Biochemist: The target is the chaperone protein SicA from a Chlamydiota bacterium.

Target sequence: MDRLKDLIAKLSRGEGPKDLESYLEDFVPNTLLKSNTLQEAYGVSRKEMSELYKKAYDYYQENRYDQSIVLFRFLVMLNPFVTKYWMGLGSSQQLLKQYEKALHSYAIWALLDGKNPAPHFQASECYAALANRVEGNKALKEALERTTNKPVYKQLREEVERCLQQQS

Starting binder: METLEEKYDKAEKKFEKKFEKFFKKFMKSLKNGGEISEELFKELISVYGAYALSNIYFMAIIIKENR

Predicted starting complex, target first:
């Protein structure tokens, strides 16, 4: 944690390594190929990650989406394999009307949690806000498929069906 | 000569381009039986590296603006 904080502080003052892009393009992939996350490489504890997540979640609950985005981006950078970080990031971006960025976050959420209809439904809302009816309709159909024969998703299925009727 | 904001914008665009390419290959791979090849996993890691760079510049901008 401290090494990463120091790097970011130096960059904010124009003092960072001159070849940062080249360094990170080699360091990050090599670290992950060794089955390490940046969390592990910088020695960020599970407790520290939990505290960061709690603060990001609290900002989100307080409708402070610009602040929650800061922390969720940090969380996904440290560990990109935790679905709730991408969900929180995408939701915060959507609520700030950053729909194209939210779509990227929801796509990664969907990739990590392939049977979950929720990221596809959230993507459909972003596409609707962007006036992209073709992709919005595709996303609704992907969500609908994932609700089939799953009572836990009954309410979501009904909402998706309602949205599809409005598209027709 | 590049500002911190220009570095961030460049890094973010690089991430978006790499992610779109990766995601298309990943969805095609899932249709073919669902195993992620070592090559496709290395592509995912490259996408993550680009995103990590954009996030580092993003954090530096936030610190600069709050000084």
């Amino acid at each position: 944690m401290d090494r990463l904080k120091d790097l970011i502080a130096k960059l904010s003052r124009g003092e960072g390594p001159k070849d940062l892009e080249s360094y990170l393009e080699d360091f990050v992939p090599n670290t992950l190929l060794k089955s390490n996350t940046l969390q592990e490489a910088y020695g960020v504890s599970r407790k520290e990650m939990s505290e960061l997540y709690k603060k990001a979640y609290d900002y989100y609950q307080e409708n402070r989406y610009d602040q929650s985005i800061v922390l969720f981006r940090f969380l996904v950078m440290l560990n990109p394999f935790v679905t709730k970080y991408w969900m929180g990031l995408g939701s915060s971006q959507q609520l700030l009307k950053q729909y194209e960025k939210a779509l990227h976050s929801y796509a990664i959420w969907a990739l990590l949690d392939g049977k979950n209809p929720a990221p596809h439904f959230q993507a459909s809302e972003c596409y609707a806000a962007l006036a992209n009816r073709v992709e919005g309709n595709k996303a609704l159909k992907e969500a609908l498929e994932r609700t089939t024969n799953k009572p836990v998703y009954k309410q979501l299925r009904e909402e998706v069906e309602r949205c599809l009727q409005q598209q027709s | 000569m590049e500002t911190l904001e220009e570095k961030y914008d460049k890094a973010e665009k690089k991430f978006e381009k790499k992610f779109e390419k990766f995601f298309k290959k990943f969805m095609k791979s899932l249709k073919n039986g669902g195993e992620i090849s070592e090559e496709l996993f290395k592509e995912l890691i490259s996408v993550y590296g680009a995103y990590a760079l954009s996030n580092i510049y993003f954090m530096a901008i936030i610190i600069k603006e709050n000084r």

Structural biologist: All structures and binding effects here are computed, not measured.

Biochemist: Do the binder changes p.Tyr51Lys, p.Tyr57Ala and p.Arg67Ala strengthen its hold?

Structural biologist: No, predicted binding weakens. Tyr51 lay against target Val76 and Trp86, Tyr57 against target Leu20, and Arg67 hydrogen-bonded to target Ser12's backbone. The variant has no reliable pose, but losing two rings plausibly costs hydrophobic contact.

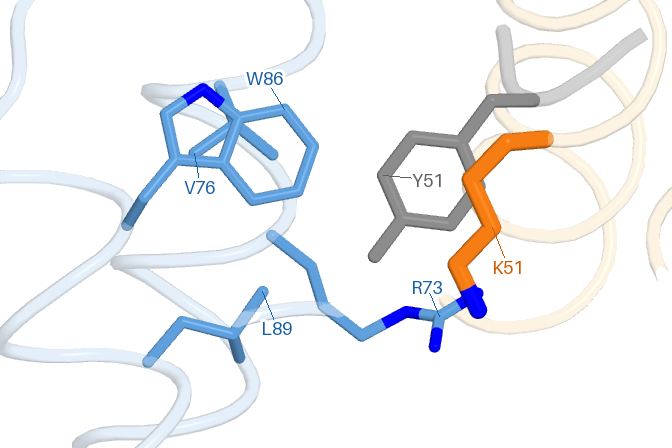
The p.Tyr51Lys change overlaid on the starting pose near target Val76 and Trp86, with old side chain gray, new orange and target blue. Dashes in these pictures mark polar contacts in a single prediction; the description keeps to bonds found in a majority of the models.

Biochemist: Rate p.Glu16Ser with p.Leu44Tyr.

Structural biologist: Harmful, the predictions say. Glu16 touched target His104, which serine may not reach, while Leu44 had no steady partner. With the new placement uncertain, neither change can be singled out.

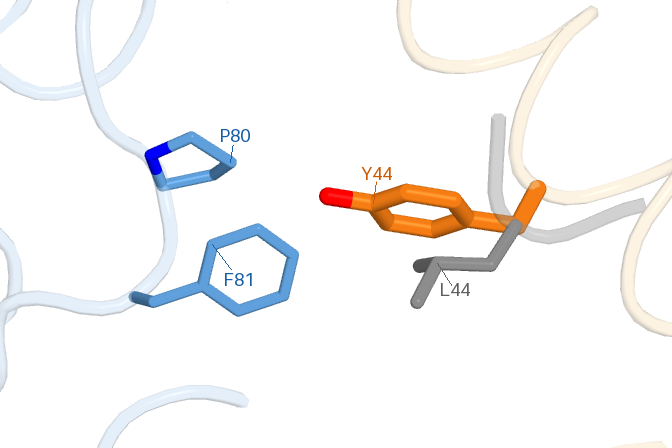
The p.Leu44Tyr change beside target Pro80 and Phe81.

Biochemist: Does the p.Glu16Ile, p.Asn55Asp, p.Ala60Pro variant lose affinity?

Structural biologist: Yes, predicted affinity falls, and no dependable pose emerges. Besides Glu16's contact, this alters Asn55, hydrogen-bonded to target Arg73, and Ala60, nestled against target Leu11 and Ser12. Proline may distort the second helix.

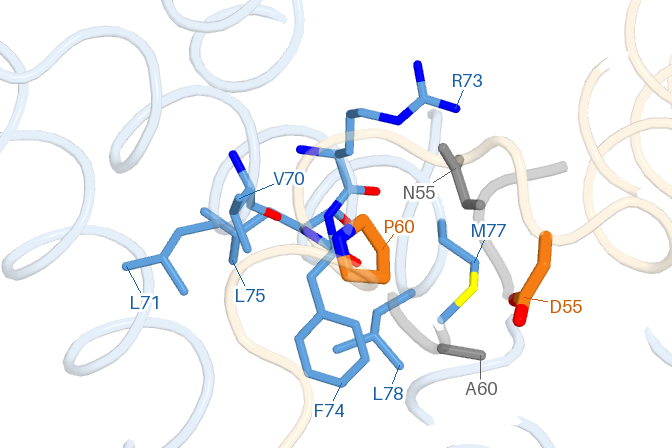
The p.Asn55Asp and p.Ala60Pro changes overlaid on the starting pose near target Arg73 and Met77.

Biochemist: Do p.Leu44Phe, p.Tyr48His and p.Ala52Val destabilize the association?

Structural biologist: No, the modelled association becomes far more stable, making this the incumbent, our best so far. Phe44 newly reaches target Phe81, Ile108 and Leu111. Val52 settles against target Val28, Leu38 and Met77, which alanine only grazed. His48 loses target Val28 but keeps the hydrogen bond to Met77's backbone. Better hydrophobic filling probably helps, though the credit is shared.

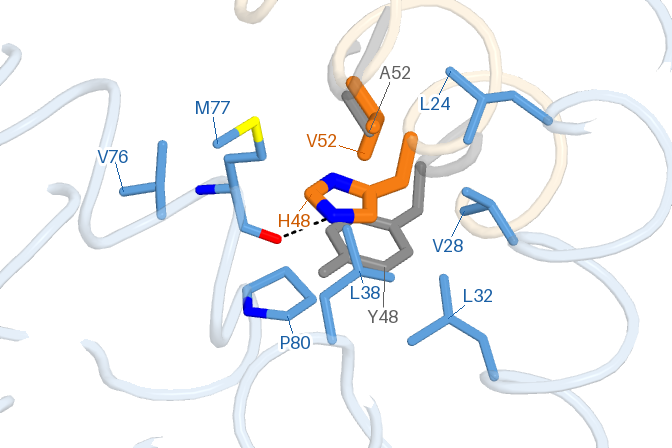
The p.Tyr48His and p.Ala52Val changes among target Val28, Leu32, Leu38 and Met77.

Biochemist: Do p.Phe22Tyr and p.Phe44Tyr tighten binding?

Structural biologist: No, predicted binding is much weaker. Both phenylalanines met target Ile108 and Leu111. There is no trustworthy pose, but hydroxyls may be costly to bury in that greasy patch.

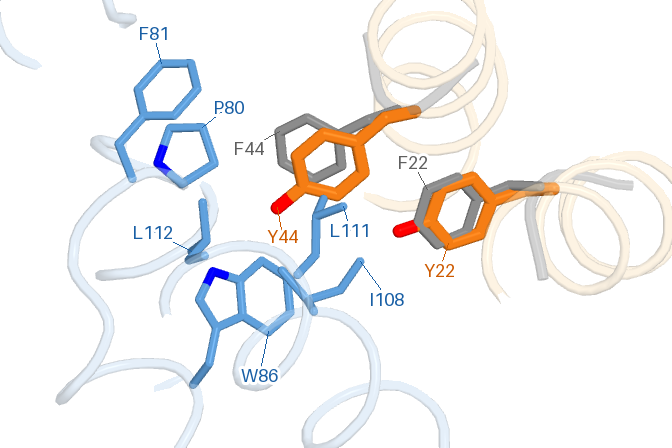
The p.Phe22Tyr and p.Phe44Tyr changes overlaid on the incumbent's pose near target Ile108 and Leu111.

Biochemist: How do you rate p.Glu12Tyr, p.Val52Ala and p.Ile56Phe?

Structural biologist: Harmful, as modelled. Residue 12 skims target Arg73 either way. Phe56 extends beyond target Met77 to Leu4, Leu7, Ile8, Leu11 and Leu24, but Ala52 loosens against target Val28, Leu38 and Met77. Added contact need not help; losing valine may outweigh it.

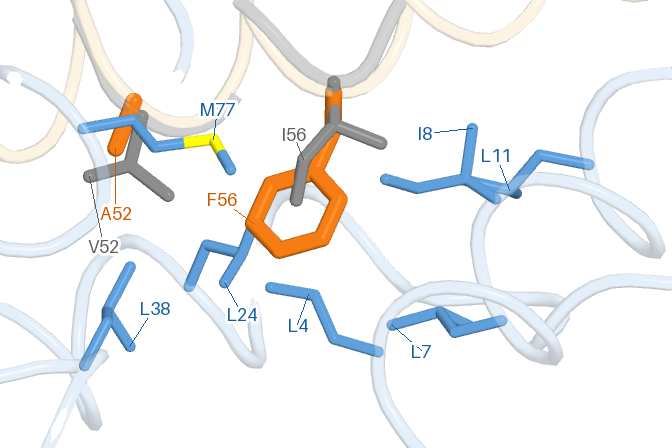
The p.Ile56Phe and p.Val52Ala changes among target Leu7, Leu24, Leu38 and Met77.

Biochemist: Do p.Phe15Met, p.Phe22Arg and p.Phe58Ala cost affinity?

Structural biologist: Yes, predicted affinity drops sharply, leaving the pose unresolved. Phe15 only brushed target His104, but Phe22 covered target Ile108 and Leu111, a poor setting for charge. Alanine probably cannot replace Phe58 against target Val70 and Arg73.

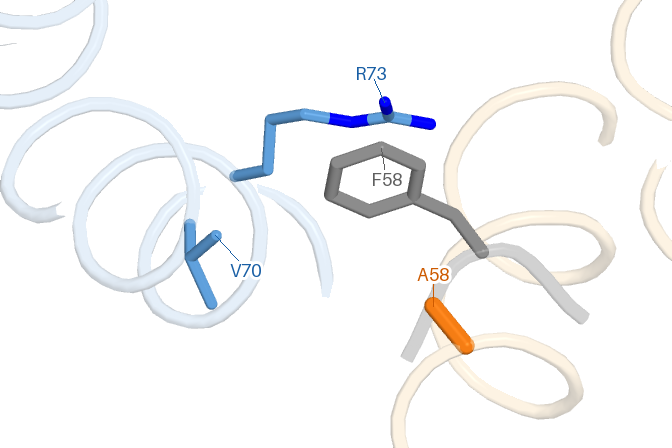
The p.Phe58Ala change beside target Val70 and Arg73.

Biochemist: Is the complex less stable with p.Phe23Tyr and p.Phe58Asn?

Structural biologist: Yes, far less stable in the prediction. Phe23 touched target Ala107, and Phe58 target Val70 and Arg73. No convincing pose results, but this second loss without Phe58 hints that its ring matters.

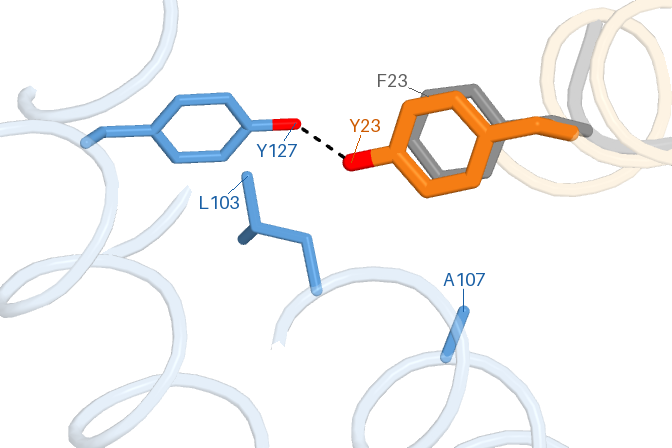
The p.Phe23Tyr change near target Leu103, Ala107 and Tyr127.

Biochemist: Do p.Phe19Tyr, p.Leu30Phe and p.Ile45Pro strengthen binding?

Structural biologist: No, computed binding weakens greatly. Phe19 met target His104 and Ile108, Leu30 target His120 and Glu142, and Ile45 target Pro29 and Leu32. Proline within a helix is again suspect, though the new contacts are unknown.

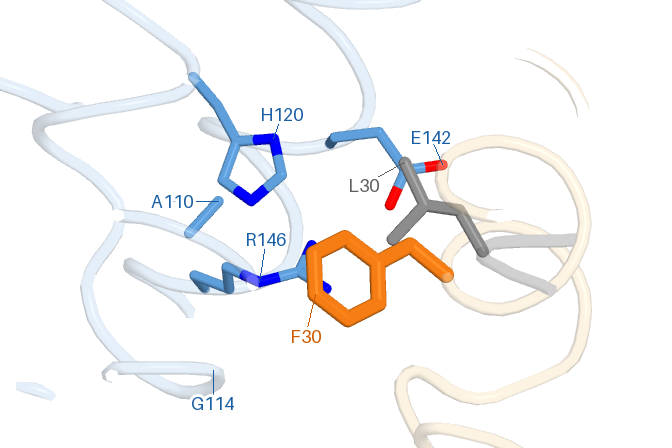
The p.Leu30Phe change near target His120 and Glu142.

Biochemist: Rate p.Tyr51Ser with p.Val52Phe.

Structural biologist: Very harmful, by prediction, with no settled pose. Serine removes the ring beside target Val76 and Trp86, while phenylalanine may overfill valine's niche among target Val28, Leu38 and Met77.

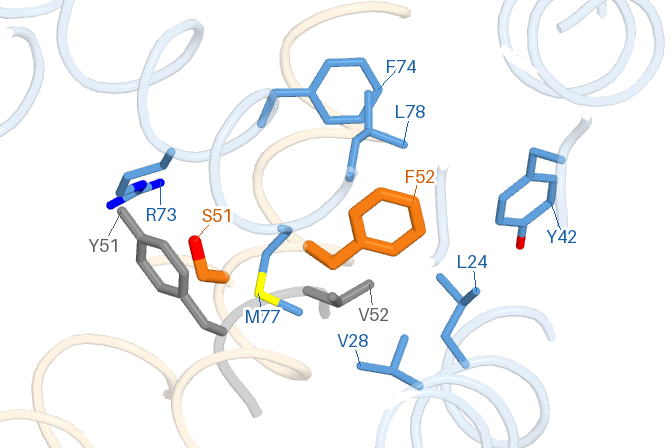
The p.Val52Phe and p.Tyr51Ser changes near target Val28, Arg73 and Met77.

Biochemist: Does the p.Lys14His, p.Ile45Trp, p.His48Met variant lose affinity?

Structural biologist: Yes, a large loss is predicted. Lys14's salt bridge to target Glu25 and His48's hydrogen bond to target Met77 are at stake, and tryptophan may crowd target Pro29 and Leu32. The pose is too uncertain to assign blame.

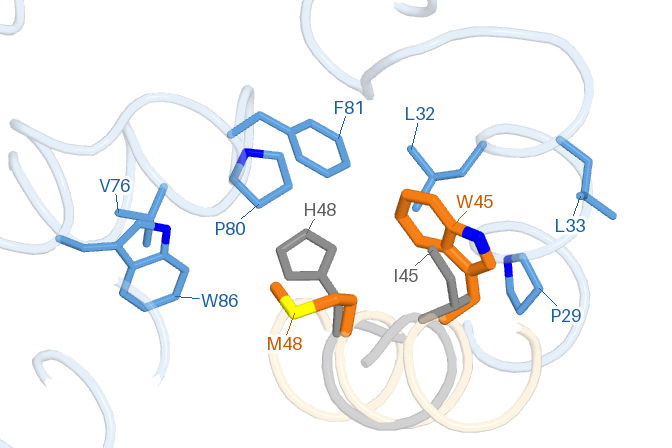
The p.His48Met and p.Ile45Trp changes near target Pro29, Leu32 and Pro80.

Biochemist: Do p.Gly49Ala and p.Met59Phe make the association less stable?

Structural biologist: No, predicted stability rises, and this becomes the incumbent. Ala49 rests on target Val28 and Pro29, where glycine scarcely reached Val28. Phe59 keeps methionine's contacts with target Ile8, Val70, Arg73 and Phe74, adding Met77. Both plausibly fill hydrophobic space, and alanine also favors helices.

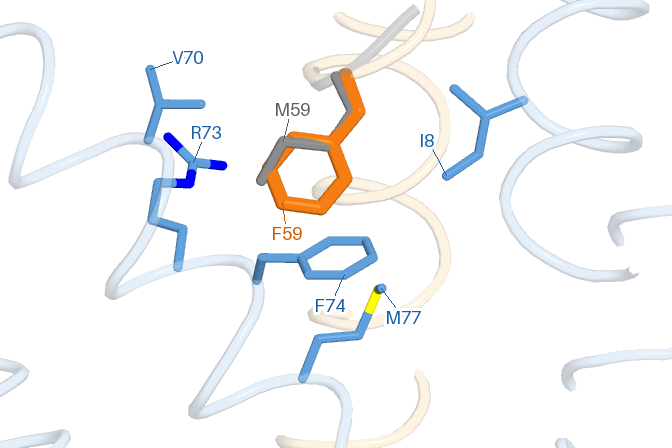
The p.Met59Phe change among target Ile8, Val70, Arg73, Phe74 and Met77.

Biochemist: Do p.Leu53Ile, p.Asn55Trp and p.Ile56Leu improve the grip?

Structural biologist: No, modelled binding gets much weaker, without a credible pose. Leu53 lay against target Leu20, Glu21 and Leu24, while Ile56 made only glancing contacts. Bulky tryptophan probably cannot reproduce Asn55's hydrogen bond to target Arg73.

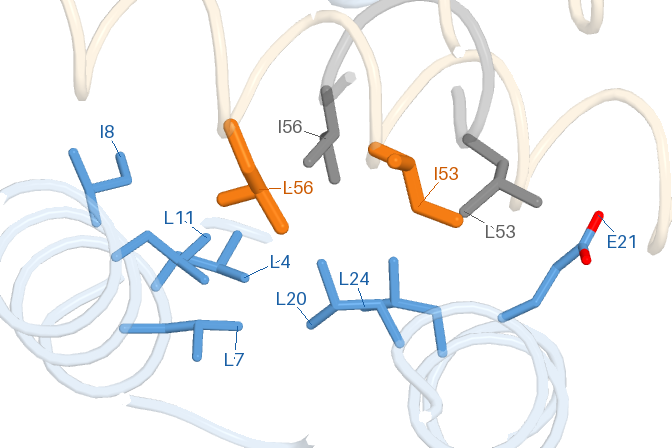
The p.Ile56Leu and p.Leu53Ile changes near target Leu11, Leu20 and Leu24.

Biochemist: Your rating for p.Phe41Asn, p.Phe59Leu and p.Ala60Leu?

Structural biologist: Strongly harmful, as computed. The rings against target Phe81 and in the Phe74 pocket both go, and leucine may not fit Ala60's place beside target Leu11 and Ser12. Lacking a firm pose, these remain inferences.

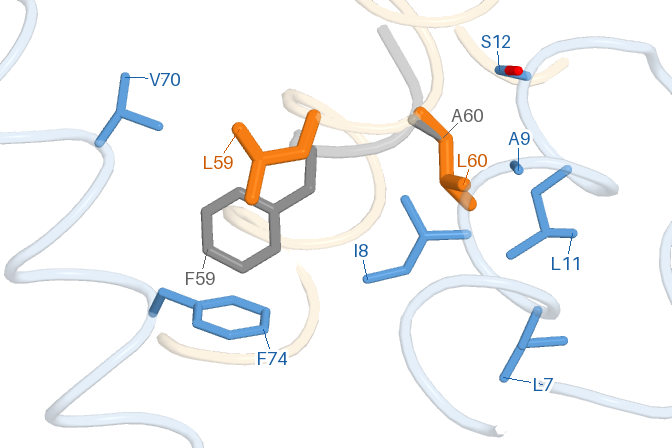
The p.Phe59Leu and p.Ala60Leu changes overlaid on the incumbent's pose near target Leu11, Ser12 and Phe74.

Biochemist: Is affinity lost with p.His48Phe, p.Ile56Leu and p.Ile63Glu?

Structural biologist: No, predicted affinity is about the same, so the incumbent stays. Phe48 trades the hydrogen bond for contact with target Val28 and Val76. Leu56 engages target Leu7 and Met77, while Glu63 keeps target Ser12 but loses Ile8. Gains and losses may cancel.

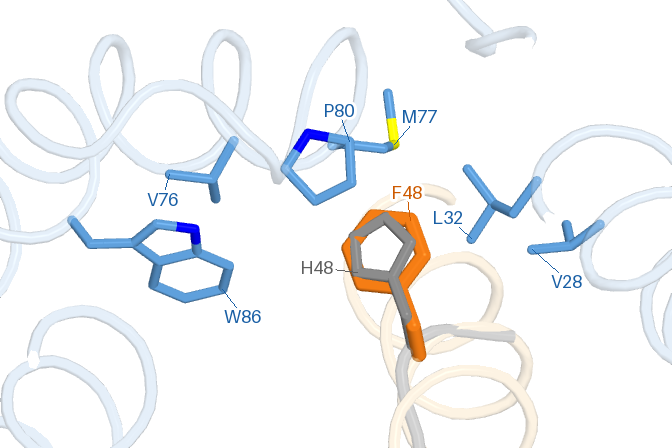
The p.His48Phe change among target Val28, Leu32, Val76 and Met77.

Biochemist: Do p.Phe23Asp, p.Ile45Ala and p.Arg67Gln destabilize the complex?

Structural biologist: No, it is predicted to be more stable and becomes the incumbent. Asp23 loosens against target Ala107, and Gln67 grazes target Ser12 where arginine had no steady contact. Ala45 keeps target Pro29 and Leu32 but releases Leu33, while binder Phe41 gains target Leu32 and Leu33. Alanine may make room for that ring, though the contacts don't fully explain the gain.

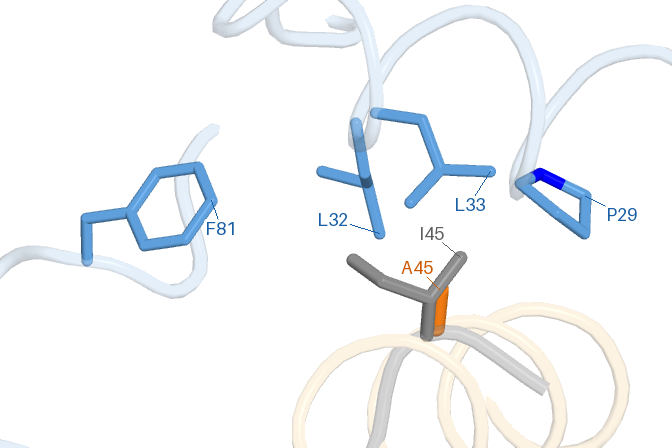
The p.Ile45Ala change beside target Pro29, Leu32, Leu33 and Phe81.

Biochemist: Do p.Ile36Met and p.Ile63Asn strengthen the hold?

Structural biologist: No, predicted binding weakens. Loop residue 36 touches target Leu111 either way. Asn63 gains a hydrogen bond to target Ser12 but loses Ile8. Glutamate lost Ile8 too in an even step, so that alone may not explain it.

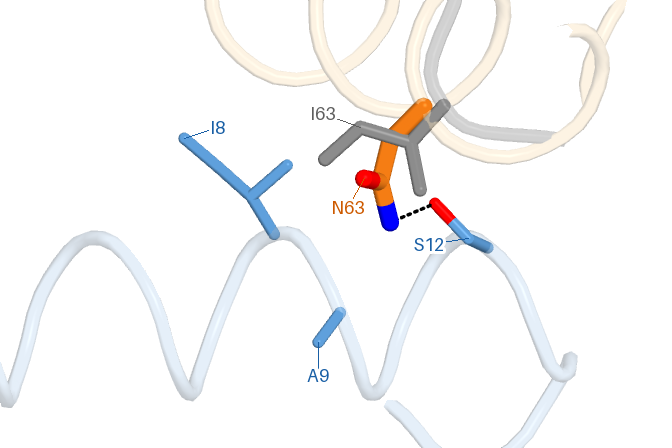
The p.Ile63Asn change beside target Ile8, Ala9 and Ser12.

Biochemist: Which design is best overall?

Structural biologist: The incumbent, predicted to bind far better than the start. It carries p.Phe23Asp, p.Leu44Phe, p.Ile45Ala, p.Tyr48His, p.Gly49Ala, p.Ala52Val, p.Met59Phe and p.Arg67Gln.

Final binder: METLEEKYDKAEKKFEKKFEKFDKKFMKSLKNGGEISEELFKEFASVHAAYVLSNIYFFAIIIKENQ

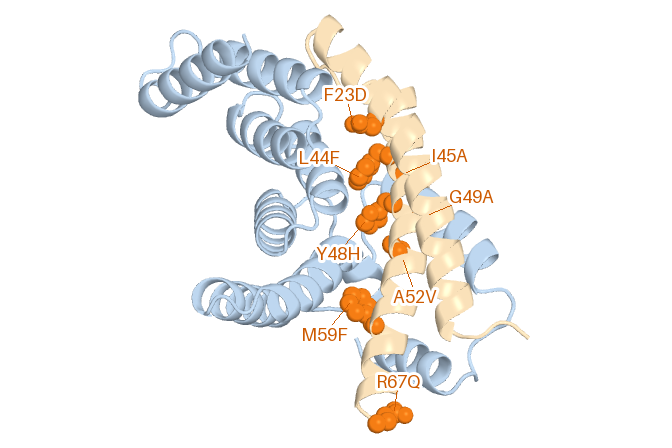
The final complex, with target pale blue, binder pale orange and changed side chains as orange spheres.

Biochemist: What does this target want from a binder?

Structural biologist: The predictions favor hydrophobic side chains sized to their sites, though changes always came in groups. That means binder phenylalanines at 22 and 44 against target Ile108 and Leu111, at 41 by target Phe81, and at 58 and 59 around target Val70, with Tyr51 beside target Trp86. Valine suits binder position 52, and alanine suits 45, 49 and 60. Polar support comes from binder Glu12 and Asn55 to target Arg73, and binder Lys14 to target Glu21 and Glu25.

The predictions disfavor prolines within helices, hydroxyls or charge facing target Ile108 and Leu111, stripping those rings, and bulk at binder positions 45, 52, 55 and 60.